A minibinder against a cyanobacterial DUF2808 domain

A phenylalanine on one strand of the target, a DUF2808 domain-containing protein from Cyanophyceae, offers an aromatic ring close to a row of charged side chains. The binder is a helical miniprotein of 64 residues. All structures and binding outcomes here come from computation, and none from measurement.

Target sequence: MKKTLFLAFVLTATTGLFVPNSHASANENGTLPYISANNSFPPTRADIVRHTFEISNPNNSKQISQIMIQVPEVVKWSNKTKDVVVTDKSGKKVNANVSIKDQNIELNFPESIAPGSELEIDIKNIERVTQGNGPVYRLFAKFDPNSTPMSIGIARFRLY

Starting binder: GEAERRYLQRRFEYRLRVPLRHYRMGTPHAERLWDLLFELWRAIRHGRSDAAEWLRRLERAFAQ

Computed backbone of the complex, before any changes:
């Protein structure tokens, strides 16, 4: 019964290299939040994928109250708040109020994100993009809920 | 250390490439396996000490 799934994990040679996903930002020594990495899971050709974004809030920064993700039009996904998950460096879920409007994901943190923290945002149930130059997300953050969002960078995903 | 993490990441990613492309999705068991694979993958990428536990959970799920 489970033999088909078990065969799915049978290994061939281990010398192959998977192409790593693009690195989004190099602002690690600044005072502003930045995208430290982004990845596609699985890192291979699959019909349904997840896009992940690692965000670093450096030690000499402020509390983050909000992150916004501008989803490019080419990305087709569920648009369900349950498909957006935030975790910390240890893998523990971070409480976030998620809203989605016009392809923009807004994450409001009732417990703001402290300086020196790292978090990961995962968007699930994405149809693999096969056209164009690879989808480009634009990310923004607010320290004060009433402030203008500041850009924290872009994340480009390669096509598989 | 870092070399071990990189080695495990490469082996895990290689194992994903062939088999799961052909797996028929849409069952609760298949979705659970994907979630376990995802958690293992990111634990490896982050160098977390619980990567071995996620691997054991995944192996147990395959045995069911």
């Amino acid at each position: 019964m489970k033999k088909t799934l078990f065969l799915a994990f049978v290994l061939t040679a281990t010398t192959g290299l998977f192409v790593p996903n693009s690195h989004a930002s190099a602002n690690e020594n600044g005072t502003l939040p930045y995208i430290s990495a982004n990845n596609s899971f699985p890192p291979t050709r699959a019909d349904i994928v997840r896009h992940t974004f690692e965000i670093s809030n450096p030690n000499n920064s402020k509390q983050i109250s909000q992150i916004m993700i501008q989803v490019p039009e080419v990305v087709k996904w569920s648009n369900k708040t349950k498909d957006v998950v935030v975790t910390d460096k240890s893998g523990k879920k971070v409480n976030a109020n998620v809203s989605i409007k016009d392809q923009n994901i807004e994450l409001n943190f009732p417990e703001s994100i402290a300086p020196g923290s790292e978090l990961e945002i995962d968007i699930k149930n994405i149809e693999r993009v096969t056209q164009g130059n690879g989808p480009v997300y634009r990310l923004f953050a607010k320290f004060d809920p009433n402030s203008t969002p500041m850009s924290i960078g872009i994340a480009r995903f390669r096509l598989y | 250390g870092e070399a071990e993490r990189r080695y495990l990441q490469r082996r895990f990613e290689y194992r994903l490439r062939v088999p799961l492309r052909h797996y028929r999705m849409g069952t609760p068991h298949a979705e659970r396996l994907w979630d376990l694979l995802f958690e293992l993958w990111r634990a490896i990428r982050h160098g977390r000490s619980d990567a071995a536990e996620w691997l054991r959970r995944l192996e147990r799920a395959f045995a069911q």

The binder's second helix begins with Trp34, Phe38 and Trp41 against that ring, the target's Phe41, while its Asp35 and Arg42 form salt bridges nearby. Each variant makes one mutation in the running best, initially the starting binder.

1. Histidine 29 to tyrosine alters a second-helix residue that rests against the target's Lys2. The predicted binding call is a loss. Tyr29 finds no steady partner, the pose shifts, and the binder gives up its contact with the target's Ser90 and its packing on Glu54. The larger ring may disturb how the helix sits.

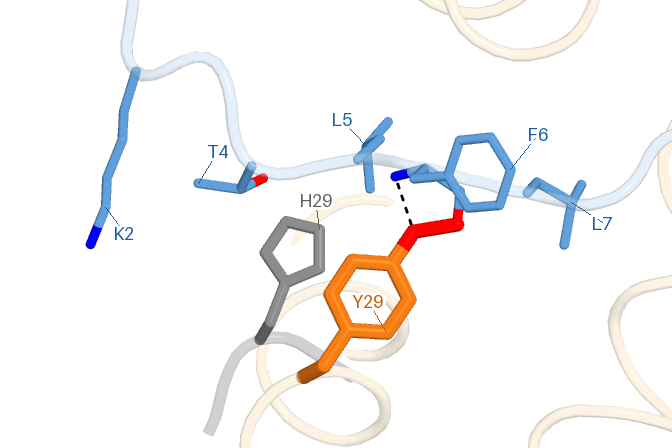
Histidine 29 to tyrosine near the target's Lys2 and Leu5, with the old side chain gray, the new one orange and target residues blue. Throughout, dashed lines are the polar contacts of just the one model drawn; the discussion ignores those that don't recur across predictions.

2. Tyrosine 14 to asparagine changes a first-helix position with no steady target contact. According to the prediction, this variant binds about as well as the running best, which is retained. Asn14 also stays clear of the target. A shifted pose brings the binder to the target's Ala46, Ile48 and Asn125, without evident benefit.

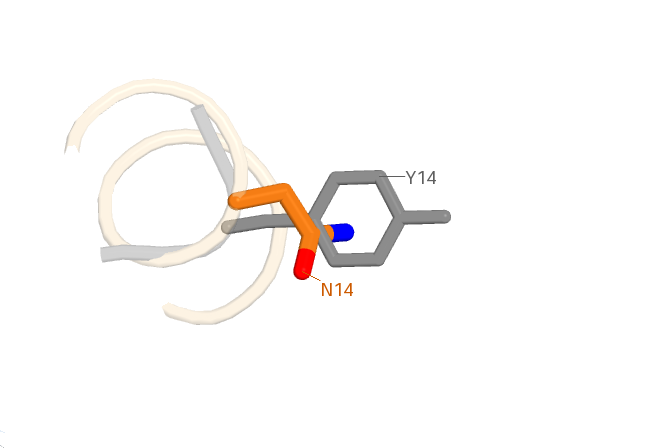
Tyrosine 14 to asparagine, with the old binder laid onto the new pose and no target residue close enough to draw.

3. Phenylalanine 38 to leucine replaces a ring that lies against the target's Phe41, Arg50, Thr52 and Asp122. The mutation leaves the modelled hold far looser, and no reliable pose emerges. Leucine is hydrophobic too, but probably lacks the broad, flat face needed to cover this surface.

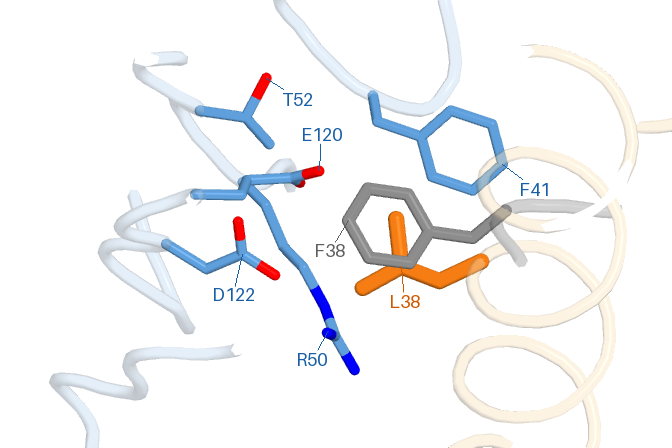
Phenylalanine 38 to leucine, with the target's Phe41, Arg50, Thr52 and Asp122.

4. Tryptophan 41 to tyrosine affects the next helical turn, where the indole touches the target's Asn39, Phe41 and Thr52. The computed call is a large loss, and the binder cannot be placed with confidence. Aromatic character alone seems insufficient: a single ring with a hydroxyl may cover too little of the site.

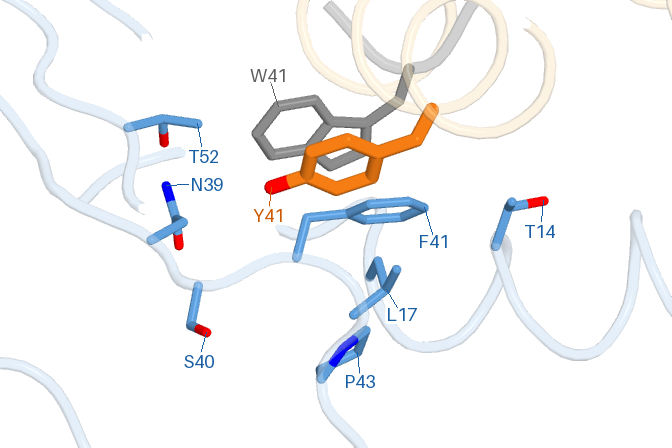
Tryptophan 41 to tyrosine, with the target's Asn39, Phe41 and Thr52.

5. Phenylalanine 38 to tryptophan enlarges the ring that meets the target's Phe41, Arg50, Thr52 and Asp122. This variant is predicted to bind far worse than the running best, and its placement is uncertain. With both a smaller and a larger side chain disfavored, the position appears to select for shape.

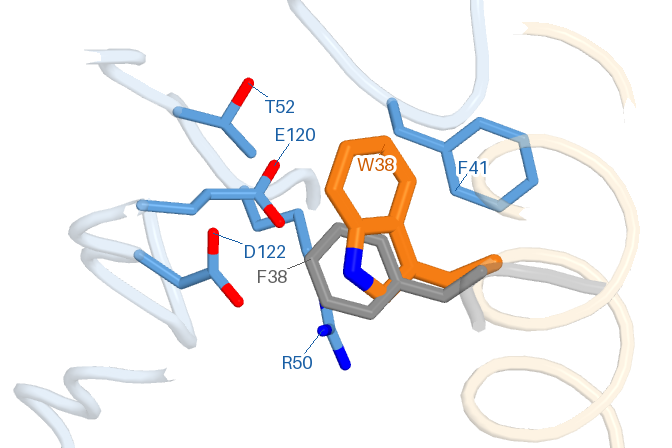
Phenylalanine 38 to tryptophan, with the target's Phe41, Arg50, Thr52 and Asp122.

6. Arginine 48 to histidine changes a loop residue that leans on the target's Ser90 and hydrogen-bonds to its backbone. The predicted hold becomes looser. His48 only grazes the target's Lys89 and Ser90. The pose shifts, with some packing gained elsewhere but that on the target's Thr87 and Glu54 lost. Histidine is probably too short to keep the hydrogen bond.

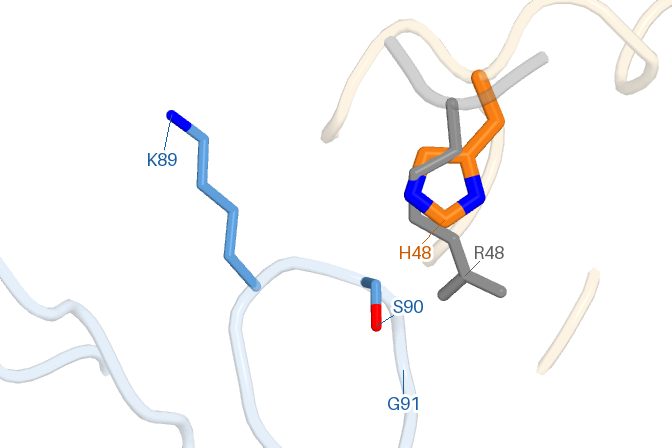
Arginine 48 to histidine beside the target's Lys89, Ser90 and Gly91.

7. Glutamate 13 to arginine reverses a charge on the first helix, next to the target's Phe18 and Pro43. The predicted call is a gain, and this variant becomes the running best. In a shifted pose, Arg13 lies against the target's Leu17, and the binder's Trp41 picks up the target's Phe18. Arginine's longer hydrocarbon stem may suit this nonpolar loop better than a short acid does.

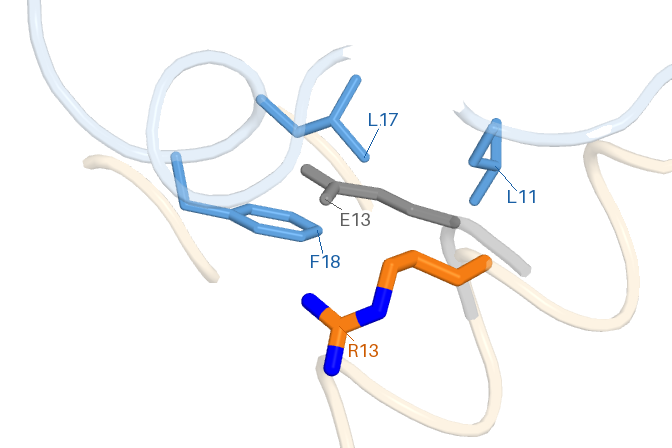
Glutamate 13 to arginine near the target's Leu17 and Phe18, with the old binder laid onto the new pose.

8. Histidine 29 to serine shrinks a residue that now has no steady target contact. According to the prediction, the variant binds far worse than the running best. Ser29 makes no lasting contact either, but the pose moves and the first helix loses packing on the target's Leu17, Phe18 and Phe41. Given the tyrosine result, histidine may help set the binder's own geometry.

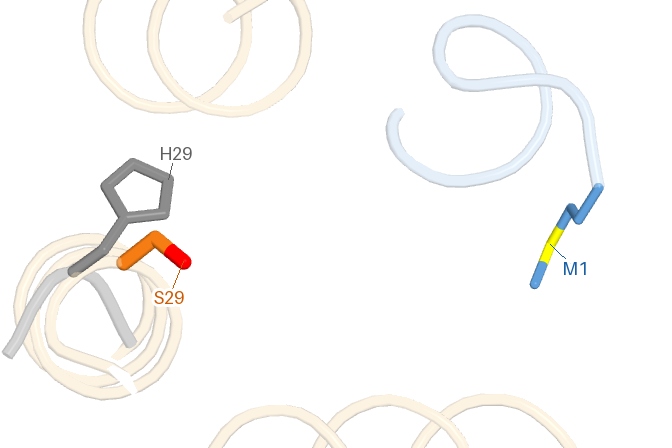
Histidine 29 to serine near the target's Met1.

9. Arginine 15 to tyrosine replaces a first-helix residue that just brushes the target's Phe6. The mutation tightens the modelled hold and is carried forward alongside Arg13. The pose shifts, yet Tyr15 has no steady target partner, so the contacts do not explain the gain.

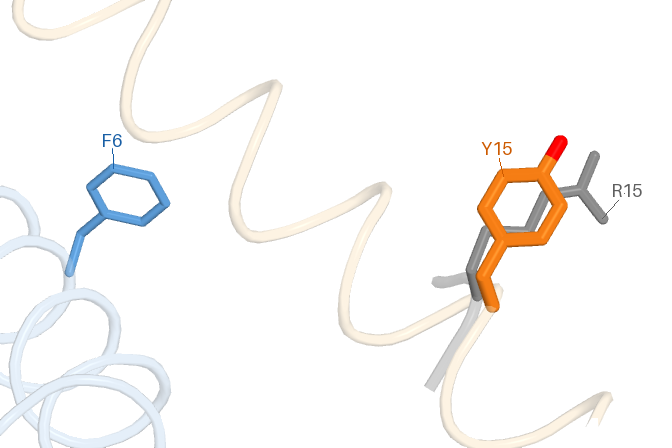
Arginine 15 to tyrosine near the target's Phe6.

10. Aspartate 35 to glutamine neutralizes a residue that now forms salt bridges with the target's Arg50 and Lys124. The computed call is a large loss. Gln35 still hydrogen-bonds to Arg50, but binder packing on the target's Pro43 and Thr87 disappears. A neutral hydrogen bond seems a poor substitute for a charge pair here.

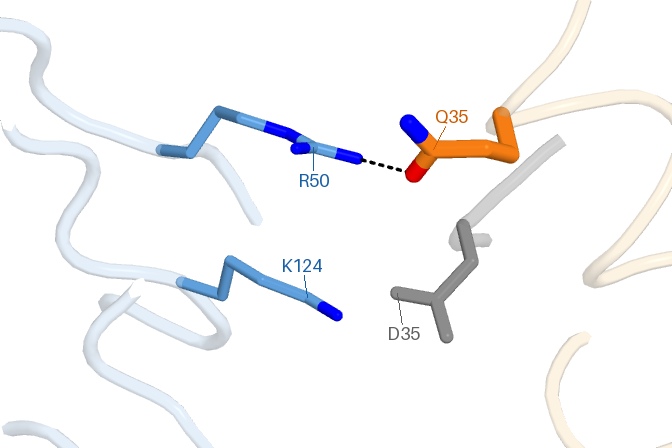
Aspartate 35 to glutamine, with the target's Arg50 and Lys124.

11. Glycine 1 to serine adds a small side chain at the binder's N-terminus, which has no steady target contact. Predicted binding is about the same as for the running best, and glycine stays. Ser1 likewise finds no partner, as is plausible for a free chain end.

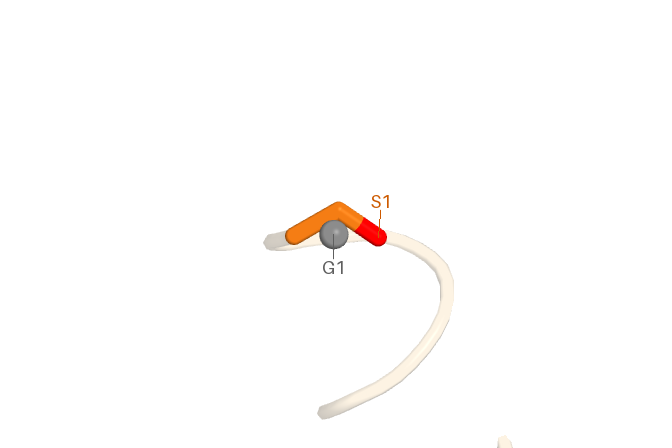
Glycine 1 to serine, with no target residue close enough to draw.

12. Arginine 48 to serine shortens the side chain that hydrogen-bonds to the backbone of the target's Ser90. This leaves the predicted hold looser. Ser48 has no steady contact, and the binder's Arg42 again stops packing on the target's Thr87. As with histidine, lost reach is the likely cause.

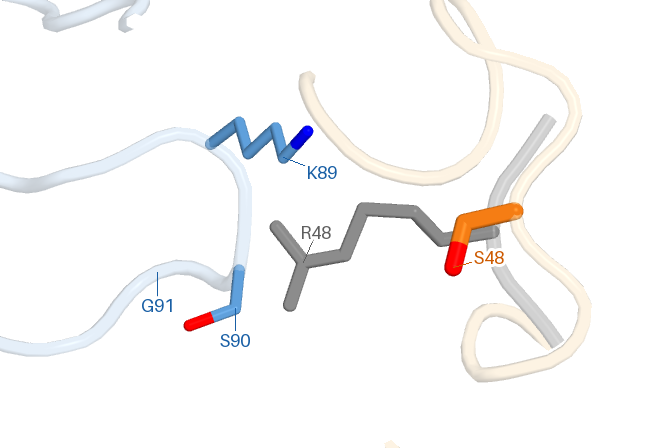
Arginine 48 to serine beside the target's Lys89, Ser90 and Gly91.

13. Proline 19 to tyrosine changes a first-helix residue that, in the running best, has no steady target contact. The predicted call is a gain, and Tyr19 joins Arg13 and Tyr15. It has no target partner itself. The binder's Trp41 gains packing on the target's Thr52, while contacts with the target's Ile48 and Lys124, and one with Phe18, are lost. Removing proline may regularize the helix, though the contacts give no clear explanation.

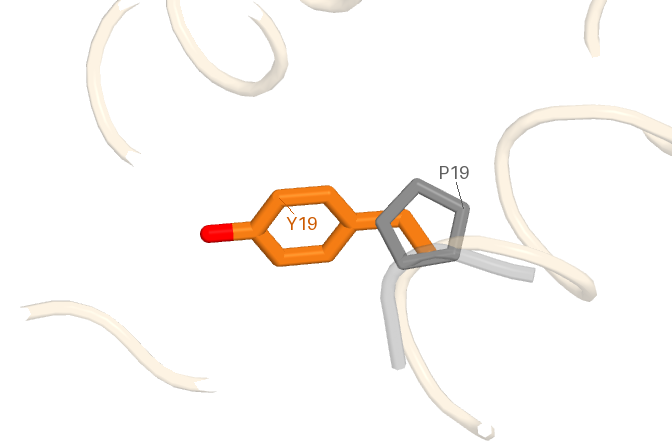
Proline 19 to tyrosine, with no target residue close enough to draw.

14. Aspartate 35 to serine removes the carboxylate paired with the target's Arg50. According to the prediction, this variant binds far worse than the running best. Ser35 scarcely reaches Arg50, and the binder loses some packing on the target's Phe18 and Phe41. Serine and glutamine differ in length but both lack charge, which points to the salt bridge as the requirement.

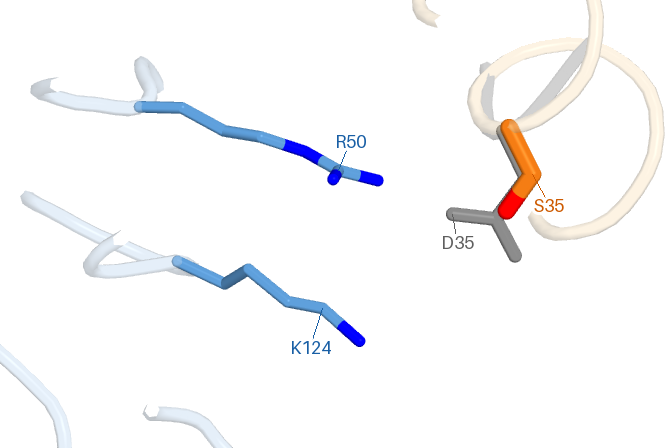
Aspartate 35 to serine, with the target's Arg50 and Lys124.

15. Arginine 42 to glutamate reverses a charge that pairs with the target's Glu120 and Asp122, on a side chain that also touches and hydrogen-bonds to the target's Thr87. The modelled hold is far looser, with no dependable pose. An acid facing this acidic patch presumably turns attraction into repulsion.

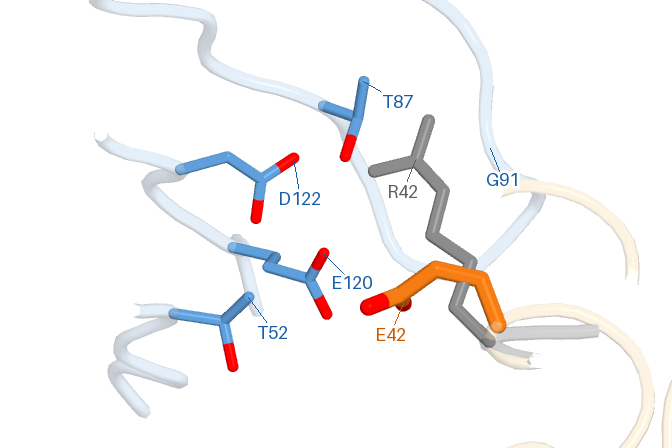
Arginine 42 to glutamate near the target's Thr87, Glu120 and Asp122, with the variant laid onto the earlier design's pose.

16. Leucine 16 to alanine trims a first-helix side chain that rests on the target's Pro42. The computed call is a large loss. Ala16 makes no steady contact, and the binder's Leu37 loses the target's Phe41. Leu16 probably both covers the proline and supports neighboring hydrophobic packing.

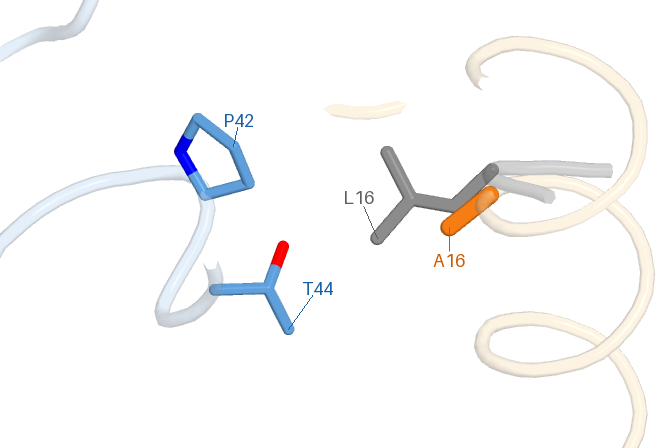
Leucine 16 to alanine beside the target's Pro42 and Thr44.

The best design overall is variant 13, carrying glutamate 13 to arginine, arginine 15 to tyrosine and proline 19 to tyrosine. It is predicted to bind far better than the starting binder, with a confidently modelled interface.

Final binder: GEAERRYLQRRFRYYLRVYLRHYRMGTPHAERLWDLLFELWRAIRHGRSDAAEWLRRLERAFAQ

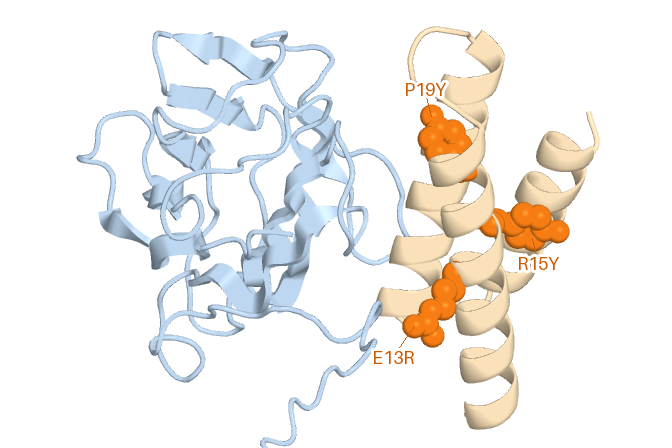
The final complex, with the target pale blue, the binder pale orange and side chains that differ from the start as orange spheres.

The predictions favor a hydrophobic cluster around the target's Phe41 and Pro42. The binder supplies phenylalanine at 38, tryptophan at 41 and leucine at 16, joined by Phe12, Trp34 and Leu37, which are untested. Arg13 extends this surface to the target's Leu17.

Around the cluster, the predictions favor matched charges and sufficient reach: the binder's Asp35 opposite the target's Arg50, its Arg42 opposite the target's Glu120 and Asp122, and its Arg48 stretching to the backbone of the target's Ser90. They disfavor resizing the central rings, trimming Leu16, neutralizing Asp35, reversing the charge of Arg42 or shortening Arg48. Binder positions without steady target contacts also deserve care, since the predictions prefer tyrosine at 15 and 19 and histidine at 29.